The target is an S23 ribosomal protein from Candidatus Peregrinibacteria, and the binder is a nanobody. Residues are numbered sequentially along each chain.

Target sequence: MHQRPHERLVVWQEAYQLCLSMYRLTDSFPARERFALVNQQRRSAYSVPMNIAEGNAKSSPKERAHFFEIAHGSLEELHCQCMLARDLLYLSGKDYLKIDEHIHRVSYLLFRIRQSLQ
Starting nanobody: DVQLVESGGGLVQPGGSLRLSCAYSGSIDGIKGVDWYRQAPGKERELVAGIFFDRTADADSTNYADSVKGRFTISRDSAKNTVYLQMNSLKPEDTAVYYCNAGVYRGGRMTDYWGQGTQVTVSS

Computed backbone of the complex, before any changes:
């Protein structure tokens, strides 16, 4: 089986799993949010692994850093959206704590890959 | 500030084992994870293993470089504020200075702190 280069990155793997978790969690949000908060949260979540993969495919350190910065910004936006979902009672306290910790894990790993750029 | 002290390095024969320790102290509440890096002479520093301190799970998340999977194990003893790297089946290629690095999240930012390193030498 052929693997793309980004599939080997722990940061991409964790970001991808975070994205899947957000799709699952937002499935239970109120229908009134489908084209509002759900749409925005899924876009932010999707953007993280996509920009990591795109940055990893660039050969220029400047271009790589650019896409990793976009991924970081999407991750911070996603965190804000999760705080809102918790405060609106769309996410349980337990689910929020798990997703918050997962976001911090991706943030940590993204910091690592940005620090190791050549 | 976070301070890191590595220990447990030394000279070992191929196939042997060593356990490295990384003791962390100071403002440790913000530590999100500890990684082991190594740097061999004339080579770039490379990530060996990492452990993320997961407050919501029964076990921390770990990851390894392909070159050490199945031979090295990273673990944490939170009561001793120490991260361990158990290195089994050591090879001459594992010879390097090993450094620990703590990632700290505070005020919406990640920063890191490094130890001084400990030498591991694998030779017959």
């Amino acid at each position: 089986m052929h693997q793309r280069p980004h599939e080997r990155l722990v940061v991409w793997q964790e970001a991808y799993q975070l994205c899947l978790s957000m799709y699952r969690l937002t499935d239970s949000f109120p229908a009134r949010e489908r084209f509002a908060l759900v749409n925005q949260q899924r876009r932010s979540a999707y953007s993280v692994p996509m920009n990591i993969a795109e940055g990893n495919a660039k050969s220029s350190p400047k271009e790589r850093a650019h896409f990793f910065e976009i991924a970081h910004g999407s991750l911070e936006e996603l965190h804000c959206q999760c705080m809102l979902a918790r405060d609106l009672l769309y996410l349980s306290g337990k689910d929020y704590l798990k997703i918050d910790e997962h976001i911090h894990r991706v943030s940590y790993l993204l910091f690592r890959i940005r620090q190791s750029l050549q | 500030d976070v301070q890191l002290v590595e220990s447990g390095g030394g000279l070992v024969q191929p196939g042997g084992s060593l356990r490295l320790s990384c003791a962390y102290s100071g403002s440790i509440d913000g530590i999100k994870g500890v990684d082991w890096y190594r740097q061999a002479p004339g080579k770039e520093r490379e990530l060996v293993a990492g452990i993320f301190f997961d407050r919501t799970a029964d076990a921390d998340s770990t990851n390894y470089a392909d070159s050490v999977k199945g031979r090295f194990t990273i673990s944490r003893d939170s009561a001793k504020n120490t991260v361990y790297l158990q290195m089994n089946s050591l090879k001459p290629e594992d010879t390097a200075v090993y450094y620990c690095n703590a990632g700290v999240y505070r005020g919406g930012r990640m920063t890191d702190y490094w130890g001084q390193g400990t030498q591991v030498t694998v030779s017959s």

Every structure and every verdict on binding here is computed; nothing has been measured.

The site is a helical face of the target running from L97 to R112. It mixes acids (D100, E101), bases (R105, R112) and aromatic residues (H104, Y108, F111). In the starting model, the nanobody's D35 (CDR1) pairs with target R112, and its R55 (CDR2) pairs with D100 and E101. F52 (CDR2) lies across E101, H104, R105 and Y108. From CDR3, Y105 covers H104 while M110 rests on Y108 and F111.

### Round 1: G33P/F52Y/R55K

Does the G33P/F52Y/R55K variant represent a predicted improvement in binding to the target? No, a large regression, so the starting design remains the running best. G33 (CDR1) only grazes target Y108, whereas F52 and R55 both make broad contact. With all three changed, the model no longer settles on a placement for the nanobody. Proline stiffens a backbone, which may contribute, but the round cannot separate the three substitutions.

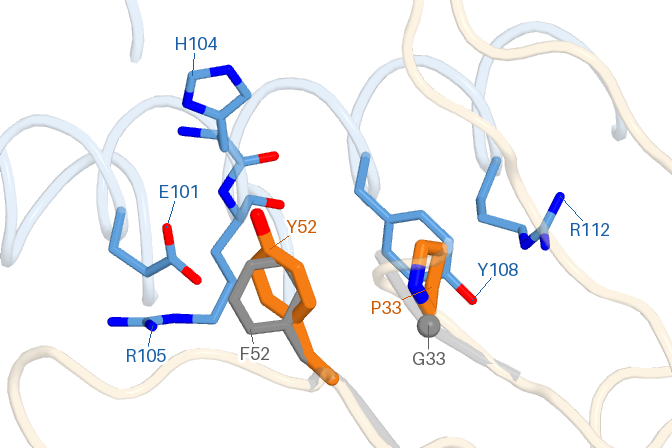
G33P and F52Y laid onto the earlier design's pose, near target residues E101, H104, R105, Y108 and R112; old side chains are gray, new ones orange and target residues blue. Dashes in these pictures mark polar contacts in a single prediction; a bond that most other predictions lack is treated as absent in the text.

### Round 2: F53W/N101L/G103K

Choose one label for the predicted effect of F53W/N101L/G103K: beneficial, detrimental, or neutral. Strongly detrimental; the running best stands. None of the old residues does much: F53 (CDR2) brushes E101, G103 (CDR3) brushes Y108, and N101 (CDR3) has no steady contact. Still, the trio leaves no dependable docking position. The contacts don't explain so large a loss, or say which substitution causes it.

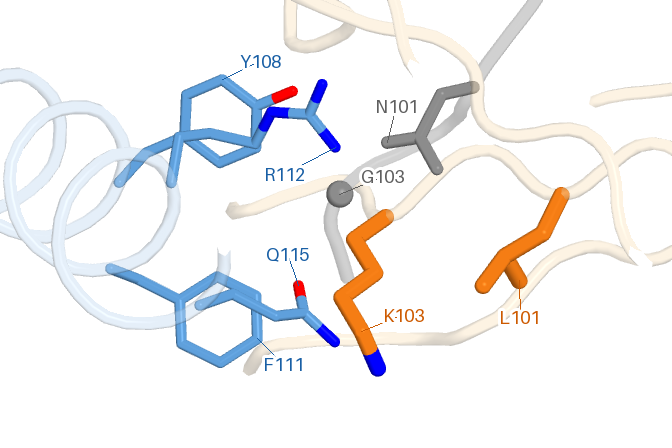
G103K and N101L, with target residues Y108, F111, R112 and Q115.

### Round 3: R55N

Is the R55N variant predicted to be worse at binding the target than the running best? Yes, it is worse, and R55 stays. This CDR2 arginine forms salt bridges with target D100 and E101, and its backbone hydrogen-bonds to E101. Asparagine is shorter and uncharged, so it cannot replace those salt bridges. That is the likely reason the predicted pose loses its certainty.

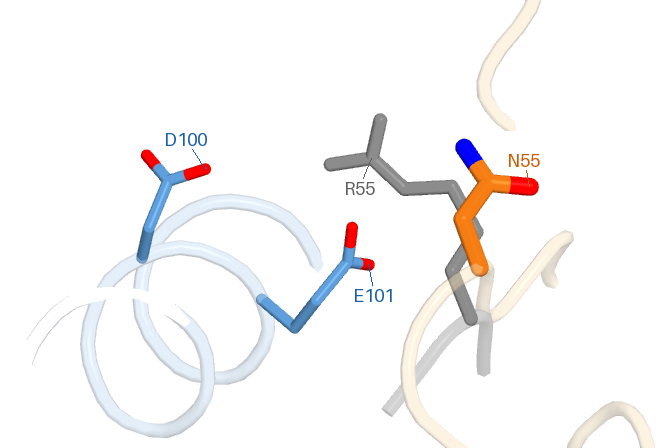
R55N beside target residues D100 and E101.

### Round 4: Y105V

Which direction does predicted binding move with Y105V? Downward, so the running best keeps its tyrosine. Y105, in CDR3, lies against target H104. Valine is smaller and has no aromatic ring, so it probably covers that histidine less well. The variant has no reliable modelled pose in which to check this.

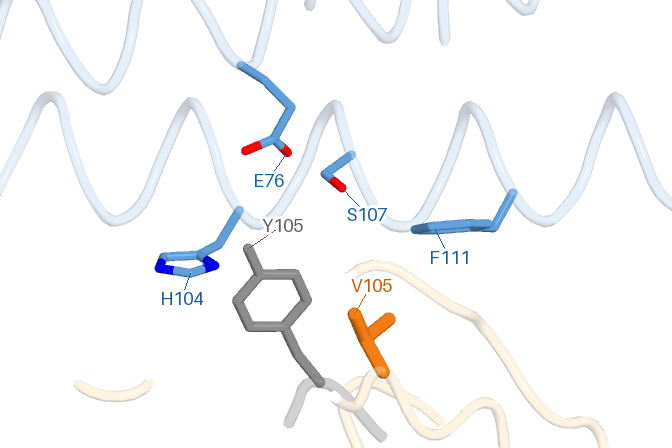
Y105V, with target residues E76, H104, S107 and F111.

### Round 5: F52Y

Does F52Y, on its own, represent a predicted improvement in binding to the target? No; binding is neither better nor worse, and F52 is kept. Tyrosine covers the same four target residues as phenylalanine: E101, H104, R105 and Y108. It also adds hydrogen bonds to E101 and to the backbone of E101 and R105. The extra polar contacts bring no predicted gain, perhaps because the aromatic packing was already in place.

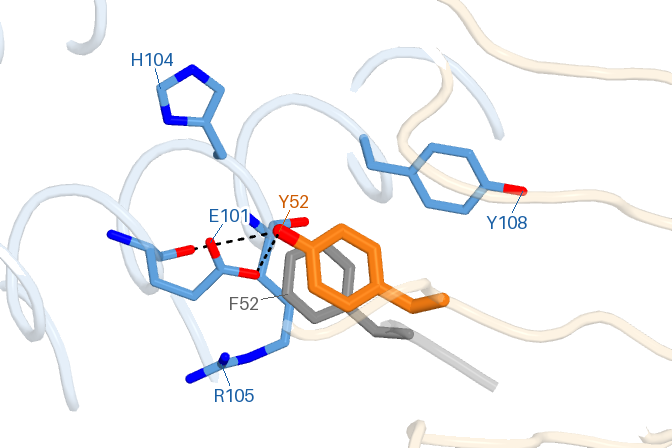
F52Y among target residues E101, H104, R105 and Y108.

### Round 6: D35K

Choose one label for the predicted effect of D35K: beneficial, detrimental, or neutral. Detrimental, by a wide margin; D35 stays in the running best. This CDR1 aspartate forms a salt bridge with target R112 and a hydrogen bond with Y108. Lysine reverses the charge, setting positive near positive. Repulsion from R112 is a plausible reason that the model finds no trustworthy placement.

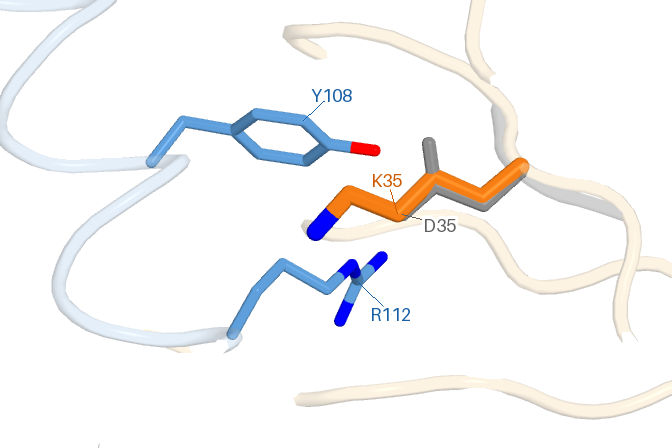
D35K laid onto the earlier design's pose, with target residues Y108 and R112.

### Round 7: F52M/R55H/N101D

Is the F52M/R55H/N101D variant predicted to be worse at binding the target than the running best? Yes, far worse, and nothing is carried forward. Methionine gives up the ring at 52, and histidine is a shorter, less dependable positive charge than arginine at 55. N101 had no steady contact to lose. The change at R55 is a reasonable suspect, given its acidic neighbors D100 and E101, but the three effects remain entangled.

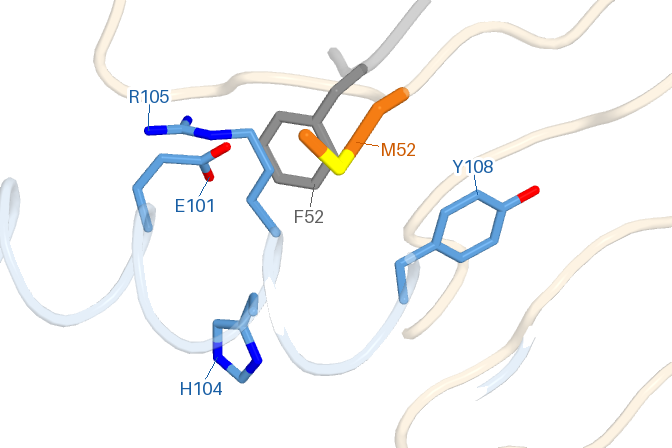
F52M, with target residues E101, H104, R105 and Y108.

### Round 8: F52Y/Y105W/M110E

Which direction does predicted binding move with F52Y/Y105W/M110E? Sharply downward; the running best is unchanged. F52Y alone was level in round 5, so suspicion shifts to the two CDR3 substitutions. M110 rests on target Y108 and F111, and glutamate would bring a charge to that largely aromatic patch. Y105W keeps a ring but enlarges it. Which one does the damage is unresolved.

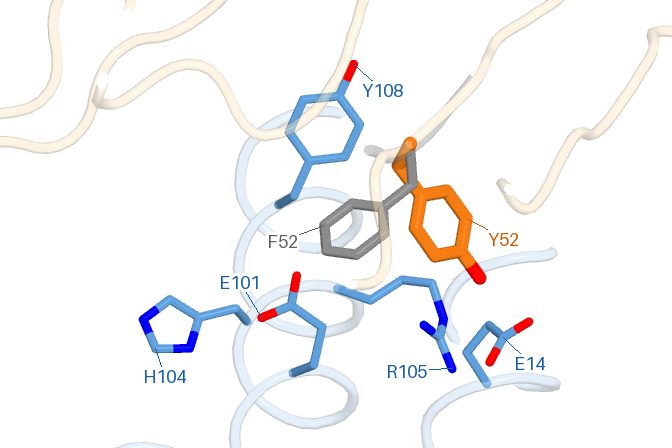
F52Y laid onto the earlier design's pose, with target residues E14, E101, H104, R105 and Y108.

### Round 9: F52W/G103K/T111A

Does the F52W/G103K/T111A variant represent a predicted improvement in binding to the target? Yes, an improvement, and all three substitutions enter the running best. W52 keeps the packing of F52 and adds a hydrogen bond to target E101. K103 goes from a glancing touch to packing on Y108, F111 and R112, with a hydrogen bond to Q115. A111 (CDR3) still only grazes F111. The new lysine contacts are the most visible change, though credit can't yet be divided.

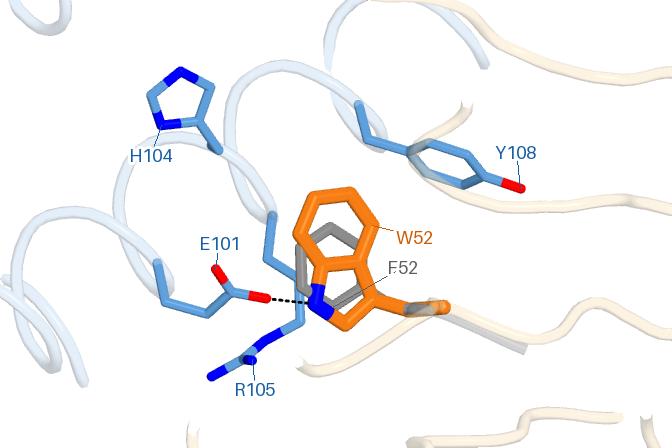
F52W, with target residues E101, H104, R105 and Y108.

### Round 10: D35V/G50S/I51L

Choose one label for the predicted effect of D35V/G50S/I51L: beneficial, detrimental, or neutral. Detrimental, and heavily so; the round 9 design remains the running best. Valine cannot form D35's salt bridge with target R112 or its hydrogen bond with Y108. G50 and I51, both in CDR2, make only marginal contact with R112 and Y108. Losing the aspartate is the likeliest cause, but this round doesn't isolate it.

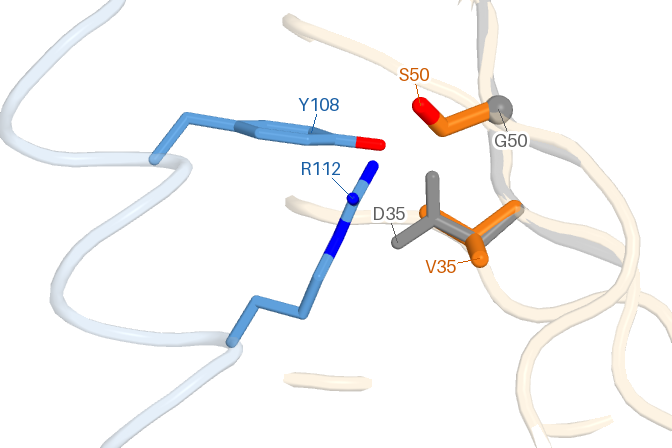
D35V and G50S laid onto the earlier design's pose, with target residues Y108 and R112.

### Round 11: K103G

Is the K103G variant predicted to be worse at binding the target than the running best? Yes, far worse, so K103 stays. Glycine removes the whole side chain that packs on target Y108, F111 and R112 and reaches Q115. That loss probably explains the drop. It also shows that, alongside W52 and A111, the lysine matters a great deal to the prediction.

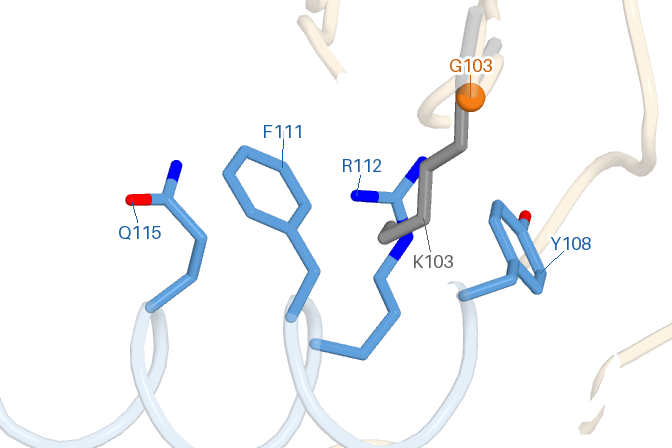
K103G, with target residues Y108, F111, R112 and Q115.

### Round 12: W52F

Which direction does predicted binding move with W52F? Upward, so phenylalanine returns to position 52 in the running best. F52 gives up tryptophan's hydrogen bond to target E101 but still packs on E101, H104, R105 and Y108. Nearby, the nanobody's R55 gains salt bridges with D100 and E101. The smaller ring may leave the arginine more room to reach them.

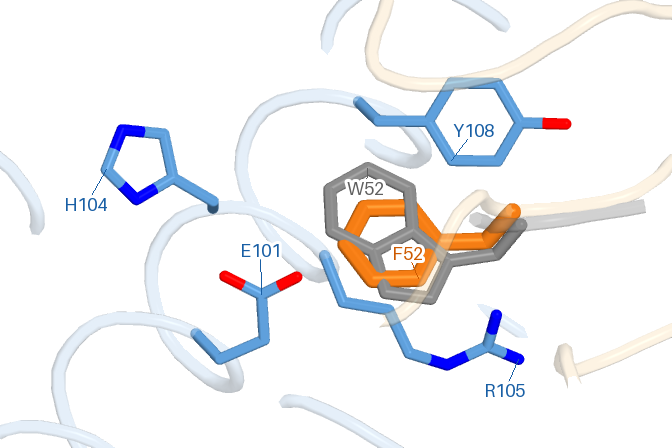
W52F, with target residues E101, H104, R105 and Y108.

### Round 13: D35A/D54S/Y105S

Does the D35A/D54S/Y105S variant represent a predicted improvement in binding to the target? No, a large regression, and the running best holds. Alanine drops D35's charge beside target R112, and serine removes the ring Y105 lays on H104. D54 (CDR2) sits near the like-charged E101, so its removal might have looked harmless. The combined loss fits the first two changes, without proving either responsible.

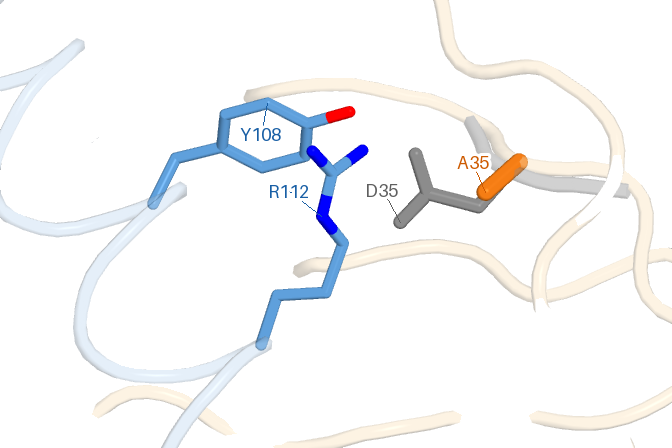
D35A laid onto the earlier design's pose, with target residues Y108 and R112.

### Round 14: M110W

Choose one label for the predicted effect of M110W: beneficial, detrimental, or neutral. Beneficial, and W110 joins the running best. Methionine packed on target S107, Y108 and F111; tryptophan keeps those contacts, extends to H104 and hydrogen-bonds to S107. Elsewhere, V34's backbone gains a hydrogen bond to Y108, and D66 a salt bridge with R8. A larger aromatic surface against an aromatic patch is the probable reason.

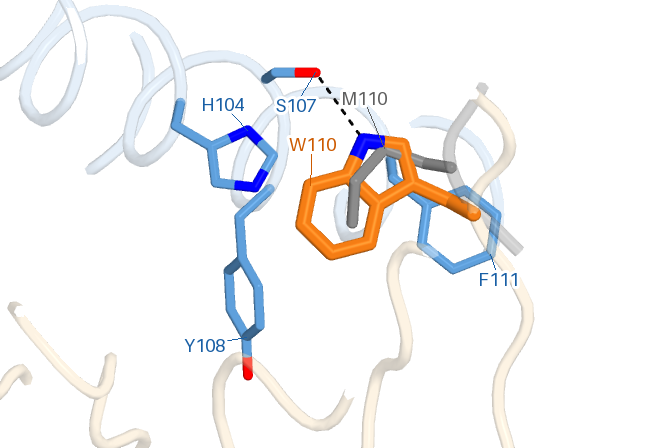
M110W, with target residues H104, S107, Y108 and F111.

### Round 15: G30S

Is the G30S variant predicted to be worse at binding the target than the running best? No, it is equivalent, and G30 is retained. This CDR1 position has no steady target contact with either residue, so a small polar side chain there probably has nothing to act on.

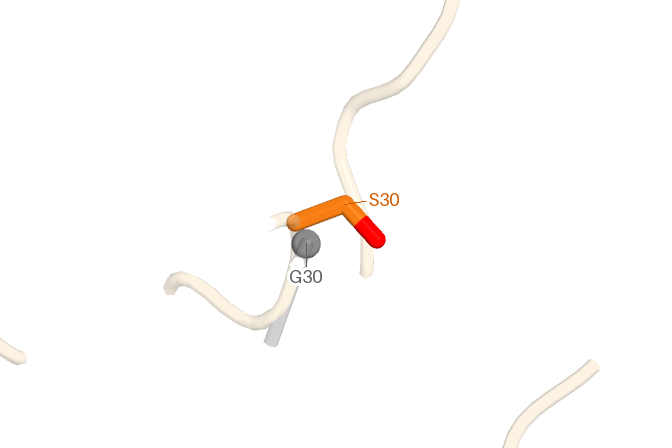
G30S, with no target residue close enough to be drawn.

### Round 16: A111S

Which direction does predicted binding move with A111S? Nowhere; it stays flat, and A111 remains. Alanine and serine both just graze target F111. The nanobody's D54 loses its packing on E101, with no visible cost in the prediction. The two side chains are similarly small, which may be why they are interchangeable.

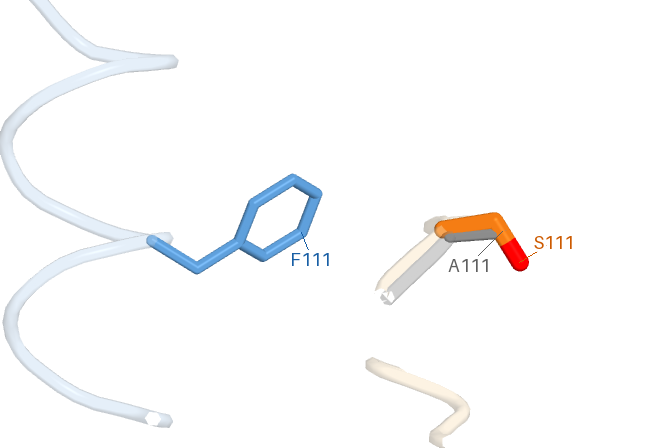
A111S, with target residue F111.

### Round 17: F52V

Does the F52V variant represent a predicted improvement in binding to the target? No; binding is neither better nor worse, and F52 stays. Valine still packs on target R105 and Y108 but lets go of E101 and H104. D54 also loses its salt bridge with R105, while R55 gains packing on H104. The thinner contacts don't explain the level result.

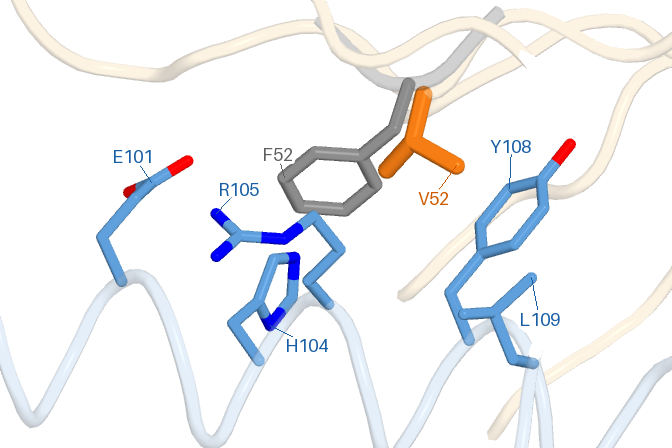
F52V, with target residues E101, H104, R105, Y108 and L109.

### The overall best

The overall best is the round 14 design, which differs from the start by G103K/M110W/T111A. It is predicted to bind far better than the starting nanobody.

Final nanobody: DVQLVESGGGLVQPGGSLRLSCAYSGSIDGIKGVDWYRQAPGKERELVAGIFFDRTADADSTNYADSVKGRFTISRDSAKNTVYLQMNSLKPEDTAVYYCNAKVYRGGRWADYWGQGTQVTVSS

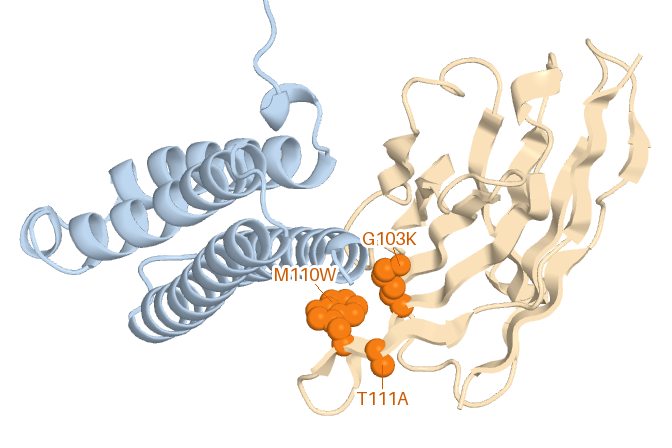
The whole final complex, with the target pale blue, the binder pale orange and the side chains that differ from the start shown as orange spheres.

### What this target wants from a binder

The predictions favor matching the charges on this helical face. Position 35 wants an acid facing target R112: lysine there is strongly disfavored, and valine and alanine appear only in losing combinations. Position 55 wants arginine near D100 and E101. Asparagine loses ground alone, while lysine and histidine were tried only in company.

CDR3 does much of the remaining work. Position 103 favors a long, positively charged side chain that can lie along Y108, F111 and R112; cutting it back to glycine is costly. Position 110 favors a broad aromatic such as tryptophan over methionine, and a charge there is suspect. Position 105 favors tyrosine against H104 over valine, with tryptophan and serine untested alone.

Position 52 is more forgiving. Phenylalanine is preferred to tryptophan once K103 is present, yet tyrosine and valine each come out level with it in the backgrounds tried. Positions 30 and 111 tolerate small residues without much consequence. The main things to avoid are losing the charge pairing at 35 or 55, and trimming the side chains that cover H104, Y108 and F111.